This site on a DUF2487 family protein from Laceyella poses a mixed chemical problem: a binder must cover tyrosine, tryptophan and leucine side chains while accommodating the charged and polar groups around them.

Target sequence: MILKGIDREQWGSVAAYVDTLLLPISPVRLTGKMLQVDESLFIDELANDLEEKLRGRLLLLPAISYIGQNPEVFKPYINEIIKEMANSGFTYLILLADRAHAAILEDLQEAFAEKTGLVIITHTVEQGEQEGREANLEQAKDQLYQKVLEAWQNHA

Starting design, a 76-residue helical minibinder: GAVAELWRERFRRALESFPPGEYFERFIEFMREYIREKYPDRDVRDLRDLSPEERAEVLAVYRRFQQEALRALRAQ

The two are predicted to dock like this:
């Protein structure tokens, strides 16, 4: 299910079966009017693929566009999001981001591991060289899919 | 409850027919049929029309079937 554009009656009829949130964190840079959005597009394609494969159990949230470069703003921001989602009635939160944020997301995952009923799943990606992008995307799709299936099985 | 074992066998056969990218959507449709047969004398649309105890019972069946679906998906 995709949150943006969802029908409220349709949602009410299936909500009890949908236990997983997917939150894409898409890096966007516009330095000197240069559109540095390739990683954002890679993450969006990955999120859409996962939603399509897991439609009926997963709710795709609108992506967070992170334009800044300051980890002292990023970490507290994601921390507050996790706190809000811990009270949402969902069981799983997938944080999908670029590789530069891997350490911060791992720290947040550990900090919340036994503090809430929310299972945090982190996955970070890097698109790599342009010539290998399509192959890297397919590998990332499979890695993310398998990680989510494993988390669901382990926390059942 | 009393028909849960019959529905487990029906689920196994249905699971073999689910397209890989539609597992959880077809699963929800399967659970709708289960609910209608479990409560035939009531106009039950979905879990929202059930008591908390009835809802918990249906969701327990759902979780058992969900684990079978996960094992099948991971075995590929």
């Amino acid at each position: 299910m995709i949150l943006k554009g969802i029908d409220r009656e349709q949602w009410g009829s299936v909500a009890a079966y949908v236990d997983t949130l997917l939150l894409p964190i898409s890096p966007v840079r516009l330095t000197g009017k240069m559109l540095q959005v390739d990683e954002s597009l890679f993450i969006d394609e990955l999120a859409n693929d996962l939603e399509e494969k897991l439609r009926g159990r997963l709710l795709l949230l609108p992506a967070i566009s992170y334009i800044g470069q300051n980890p002292e703003v990023f970490k507290p921001y994601i921390n507050e999001i996790i706190k809000e989602m811990a009270n949402s009635g969902f069981t799983y939160l997938i944080l999908l981001a670029d590789r530069a944020h891997a350490a911060i997301l791992e720290d947040l995952q550990e900090a919340f591991a036994e503090k809430t009923g929310l299972v945090i799943i982190t996955h970070t990606v890097e698109q790599g060289e342009q010539e290998g992008r399509e192959a890297n995307l397919e590998q990332a799709k499979d890695q993310l899919y398998q990680k989510v299936l494993e988390a669901w099985q382990n926390h059942a | 409850g009393a028909v849960a074992e019959l529905w487990r066998e029906r689920f196994r056969r249905a699971l073999e027919s689910f397209p890989p990218g539609e597992y959880f959507e077809r699963f929800i449709e399967f659970m709708r049929e289960y609910i209608r047969e479990k409560y035939p004398d009531r106009d039950v649309r979905d879990l929202r029309d059930l008591s908390p105890e009835e809802r918990a019972e249906v969701l327990a069946v759902y979780r058992r079937f969900q684990q079978e679906a996960l094992r099948a998906l991971r075995a590929q």

All structures and outcomes here are computed from predicted models of the interface, not measured. Each variant is made from, and compared with, the best design so far, called the template. Residues belong to the binder unless marked as the target's.

Swapping F24L and L73I gives a far poorer predicted binder. In helix 2, F24 lies against target L54, G56, R57 and W152, of which leucine reaches only L54 and W152. In helix 3, I73 loses the packing on target L149. Either loss could explain the drop.

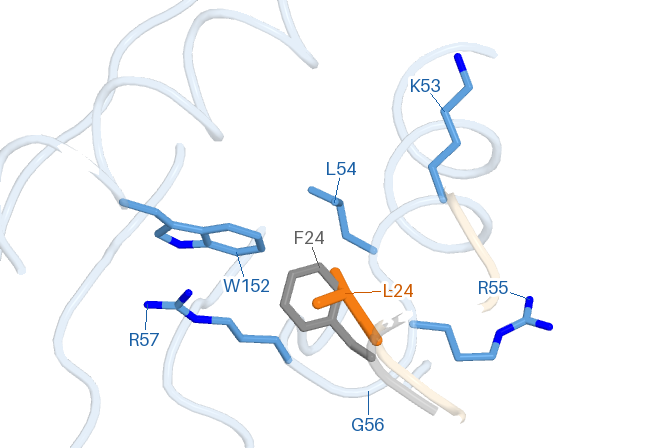
F24L beside target L54, G56, R57 and W152, with the old side chain gray, the new one orange and target residues blue. In every panel, a dashed line is a polar contact in that particular model; the text goes by what most predictions agree on, which may be fewer bonds.

With L47E and R74Y, predicted affinity falls sharply. E47, in the loop before helix 3, hydrogen-bonds to target Y17, but neighboring R48 loses its salt bridge to target E9. On helix 3, Y74 keeps target L149 while giving up target E150 and Q153.

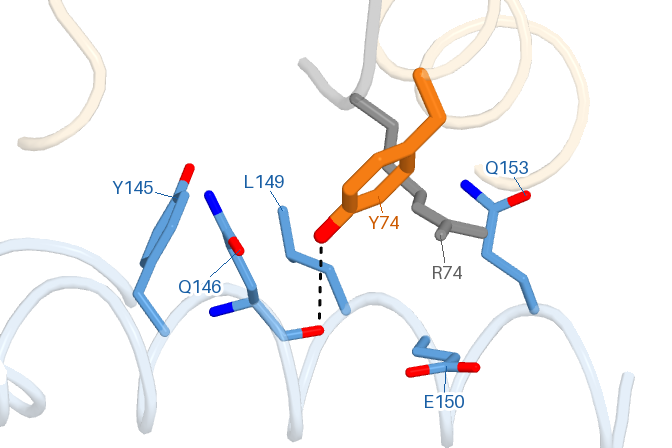
R74Y near target L149, E150 and Q153.

The E25D, R71N variant ranks about level with the template. Residue 25 bonds backbone to backbone with target R55, which aspartate does too. N71 and Q67 gain hydrogen bonds to target Q153 as R74 loses its own, apparently an even trade.

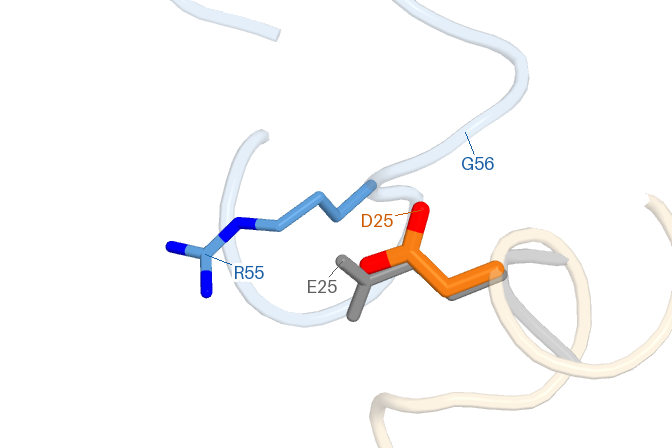
E25D beside target R55 and G56.

Together, L47I and Q66R are predicted to strengthen binding. Isoleucine keeps target Y17 and extends the nonpolar contact to target A16. R66, in helix 3, trades a hydrogen bond to target R57 for a salt bridge to target D19, despite sitting near that arginine's like charge. Neither swap is isolated, and both enter the template.

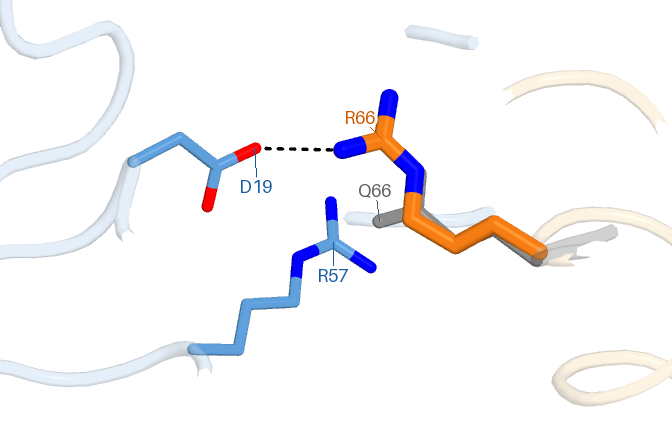
Q66R with target D19 and R57.

Combining F24N, L59F and Y62F ranks far worse, and the complex cannot be modelled reliably. In the template, L59 and Y62 of helix 3 rest on target Y17. A small polar residue at 24 plausibly suits target L54 and W152 poorly, but the new contacts are unknown.

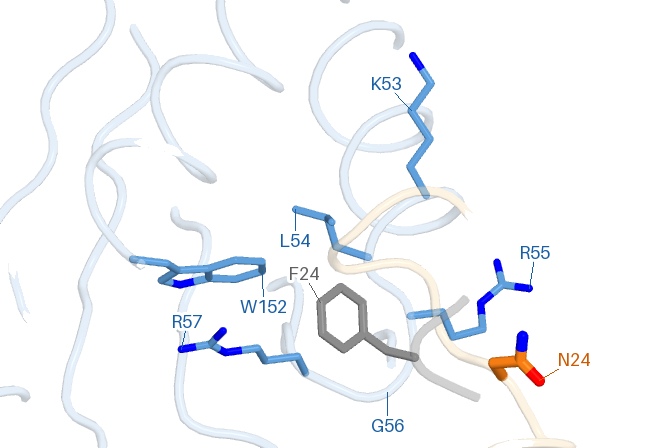
F24N, laid onto the template's pose, near target L54 and W152.

Predicted binding is much weaker with I28L, I35R and L70M. In helix 2, L28 keeps the same partners and R35 gains a hydrogen bond to target Y17. However, I47 leaves that tyrosine, R32 and R48 lose polar links to target S13 and E9, and M70 in helix 3 loses target Q153.

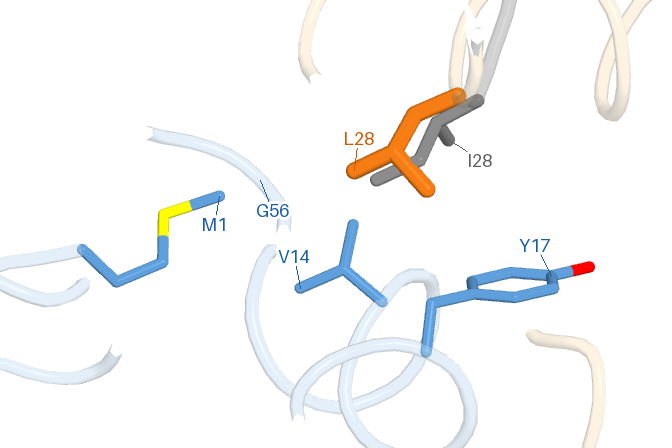
I28L among target V14, Y17 and G56.

G21L, I28V and L70E make a far poorer predicted binder. L21 in helix 2 reaches target K53, but the shorter V28 misses target V14. E70 forms a salt bridge with target R57 while leaving target L149 and Q153, which suggests that the charge pair cannot repay the lost packing.

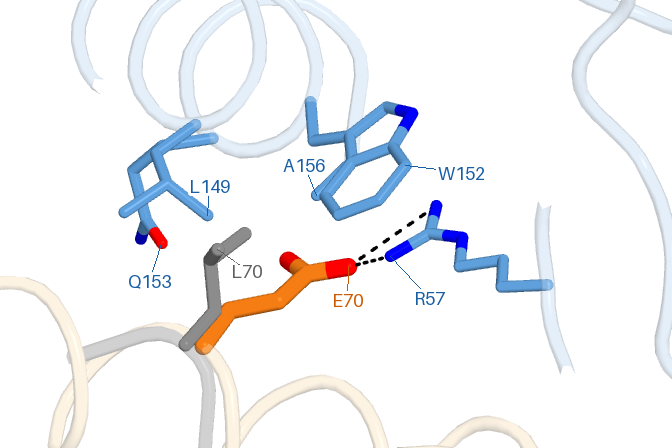
L70E with target R57, L149, W152 and Q153.

For E25D, L70F and R74Q, predicted affinity falls steeply. F70 retains only target W152, and Q74 merely grazes target L149 and Q153, so helix 3 covers this patch less well. D25, tolerated earlier, here loses its backbone bond to target R55.

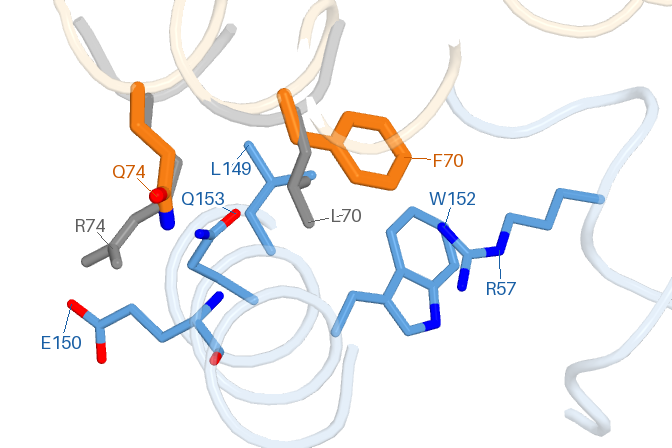
R74Q and L70F near target L149, W152 and Q153.

R32Q, I35V and L59F leave predicted binding essentially unchanged. Q32 drops the hydrogen bond to target S13, F59 only brushes target Y17, and residue 35 stays marginal. The lost contacts seem to contribute little.

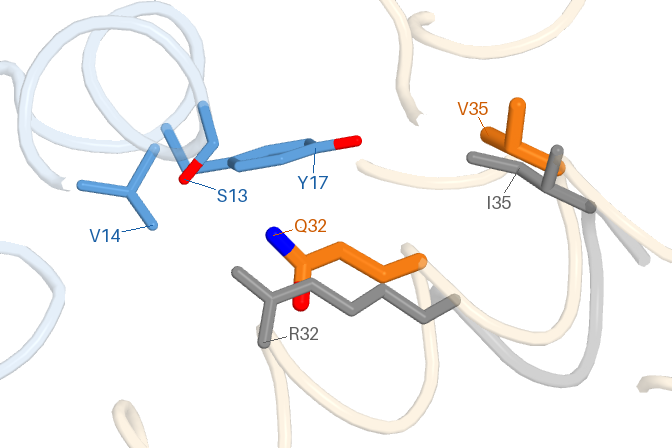
R32Q and I35V beside target S13, V14 and Y17.

The pair L59N and L73F is predicted to weaken binding greatly. N59 loses target Y17, while both F73 and R74 cease to pack against target L149. Since loosening residue 59 was just tolerated, uncovering that leucine may matter more, though asparagine's polarity could also hurt.

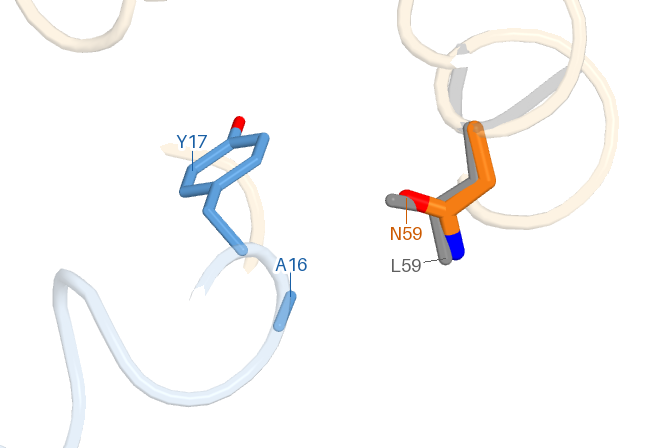
L59N near target A16 and Y17.

A variant with M31G, I47M and R48Q ranks worse. Glycine removes a side chain from against target Y17 and may destabilize helix 2. Neutral Q48 cannot keep the salt bridge to target E9, whereas M47 preserves isoleucine's partners.

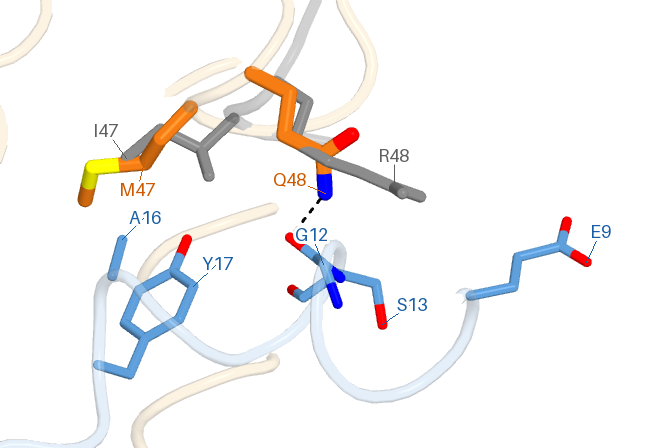
R48Q and I47M with target E9, G12, S13, A16 and Y17.

With G21S, F27L and R74L, predicted affinity rises. S21 settles against target K53, which glycine hardly reached, and L27 stays off the interface. L74 loses target E150 and arginine's hydrogen bond but keeps packing on target L149 and Q153, while Q67 takes over bonding to that glutamine. Leucine may suit its nonpolar neighbor, though the swaps cannot be separated. All three join the template.

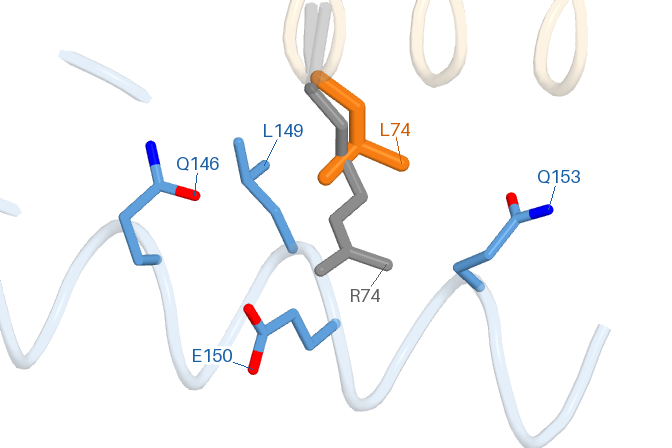
R74L beside target L149, E150 and Q153.

Predicted affinity holds steady with E25M and R66Q. Methionine keeps the backbone bond to target R55 and adds packing on target M1 and G56. Q66 replaces the salt bridge to target D19 with a hydrogen bond. The effects may be small or may cancel.

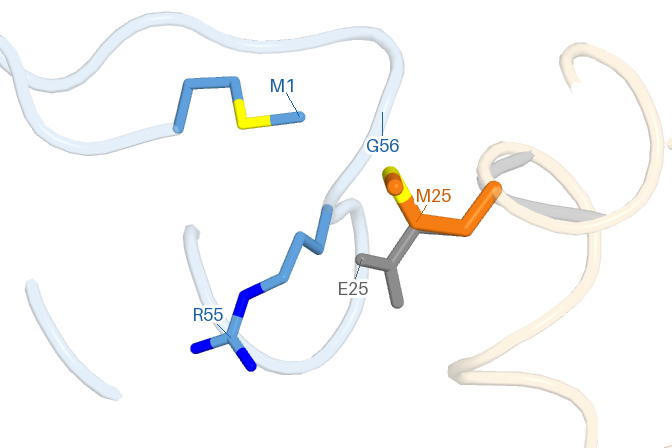
E25M with target M1, R55 and G56.

Repeating E25M and R66Q alongside the binder's own R55Q also ranks about the same as the template. Binder residue 55, in helix 3, has no lasting target contact in either form, and the other swaps behave as before.

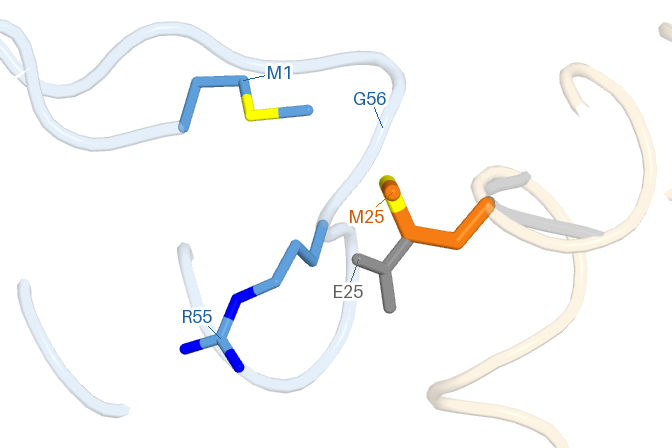
E25M in this variant, near target M1, R55 and G56.

I35P with R66L yields a poorer predicted binder. L66 still lies against target R57 but offers target D19 no polar partner. Residue 35 hardly met the target, so any harm from proline probably comes from distorting helix 2.

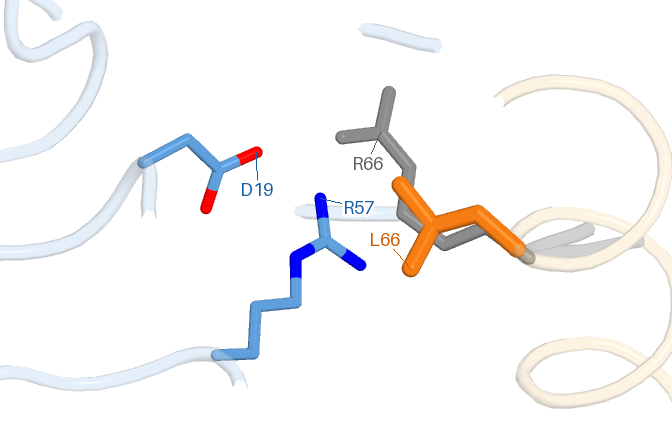
R66L beside target D19 and R57.

The swaps V3L, R32H and R66Q make little difference to predicted binding. L3, in helix 1, is outside the interface, and H32 loses the hydrogen bond to target S13, which again looks dispensable. Q66 hydrogen-bonds to target D19 and R57.

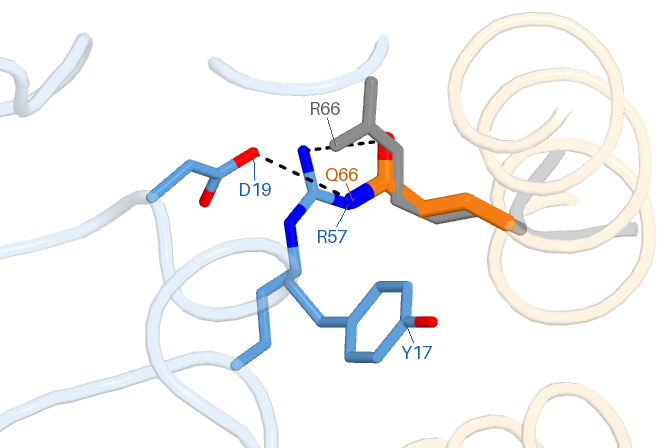
R66Q with target Y17, D19 and R57.

E33D, P40A and R66Q rank on a par with the template. Neither residue 33 in helix 2 nor loop residue 40 engages the target, and Q66 again bonds to target D19. A hydrogen bond there appears to serve about as well as the salt bridge, perhaps because glutamine avoids repulsion from target R57.

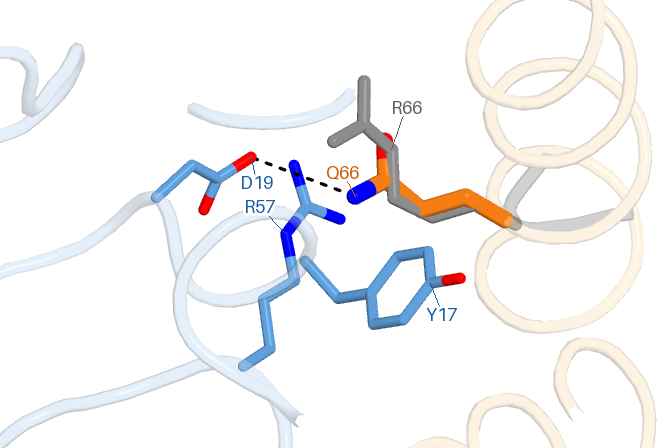
R66Q in this variant, near target Y17, D19 and R57.

With F24K and I28L, predicted binding is far weaker, and no trustworthy arrangement of the complex emerges. Lysine puts a charge where the ring met target L54 and W152, a plausible cause. However, I28L also appeared in an earlier, much poorer variant, and there are no contacts to decide between them.

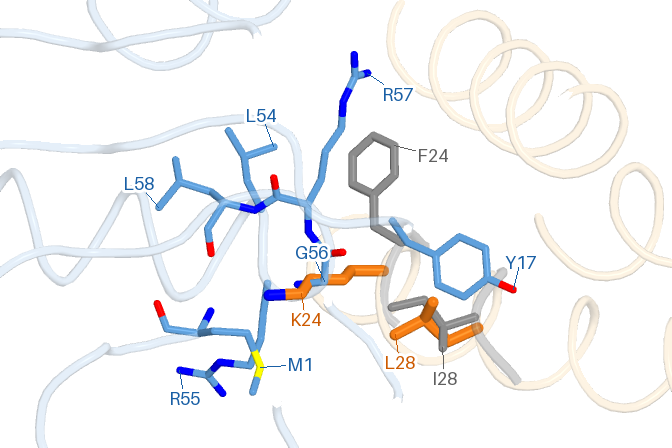
F24K and I28L, laid onto the template's pose, near target Y17, L54, G56 and R57.

The best design carries G21S, F27L, L47I, Q66R and R74L. It ranks far better than the start, and its interface is predicted with confidence.

Final sequence: GAVAELWRERFRRALESFPPSEYFERLIEFMREYIREKYPDRDVRDIRDLSPEERAEVLAVYRRFRQEALRALLAQ

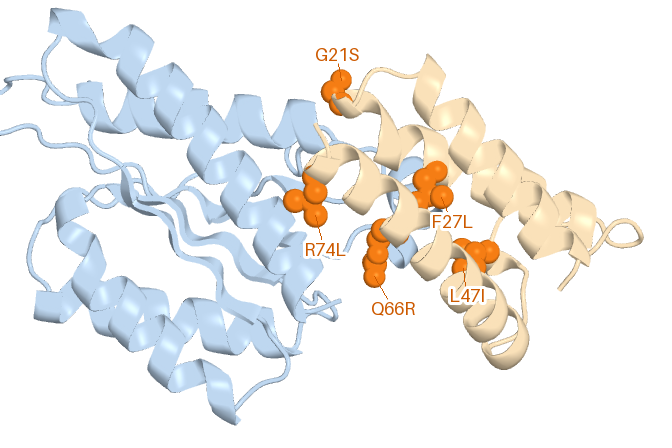
The final complex, target pale blue and binder pale orange, with side chains that differ from the start as orange spheres.

The predictions favor well-fitted nonpolar side chains at the center of the site: F24 against target L54 and W152; I28, M31, I47 and Y62 around target Y17; and leucines at 70, 73 and 74 over the patch formed by target L149, W152 and Q153. Every variant altering 24, 28, 70 or 73 ranks far worse, even with conservative swaps, although each carries other changes too.

Around that center, they favor arginine or glutamine at 66 for target D19, the backbone bond from 25 to target R55, and probably arginine at 48 for target E9. Serine fits at 21, and side chains at 25 and 32 have room to vary. The predictions argue against trading nonpolar packing for new charges or hydrogen bonds, placing aromatic rings at 70, 73 or 74, and putting glycine or proline within helix 2.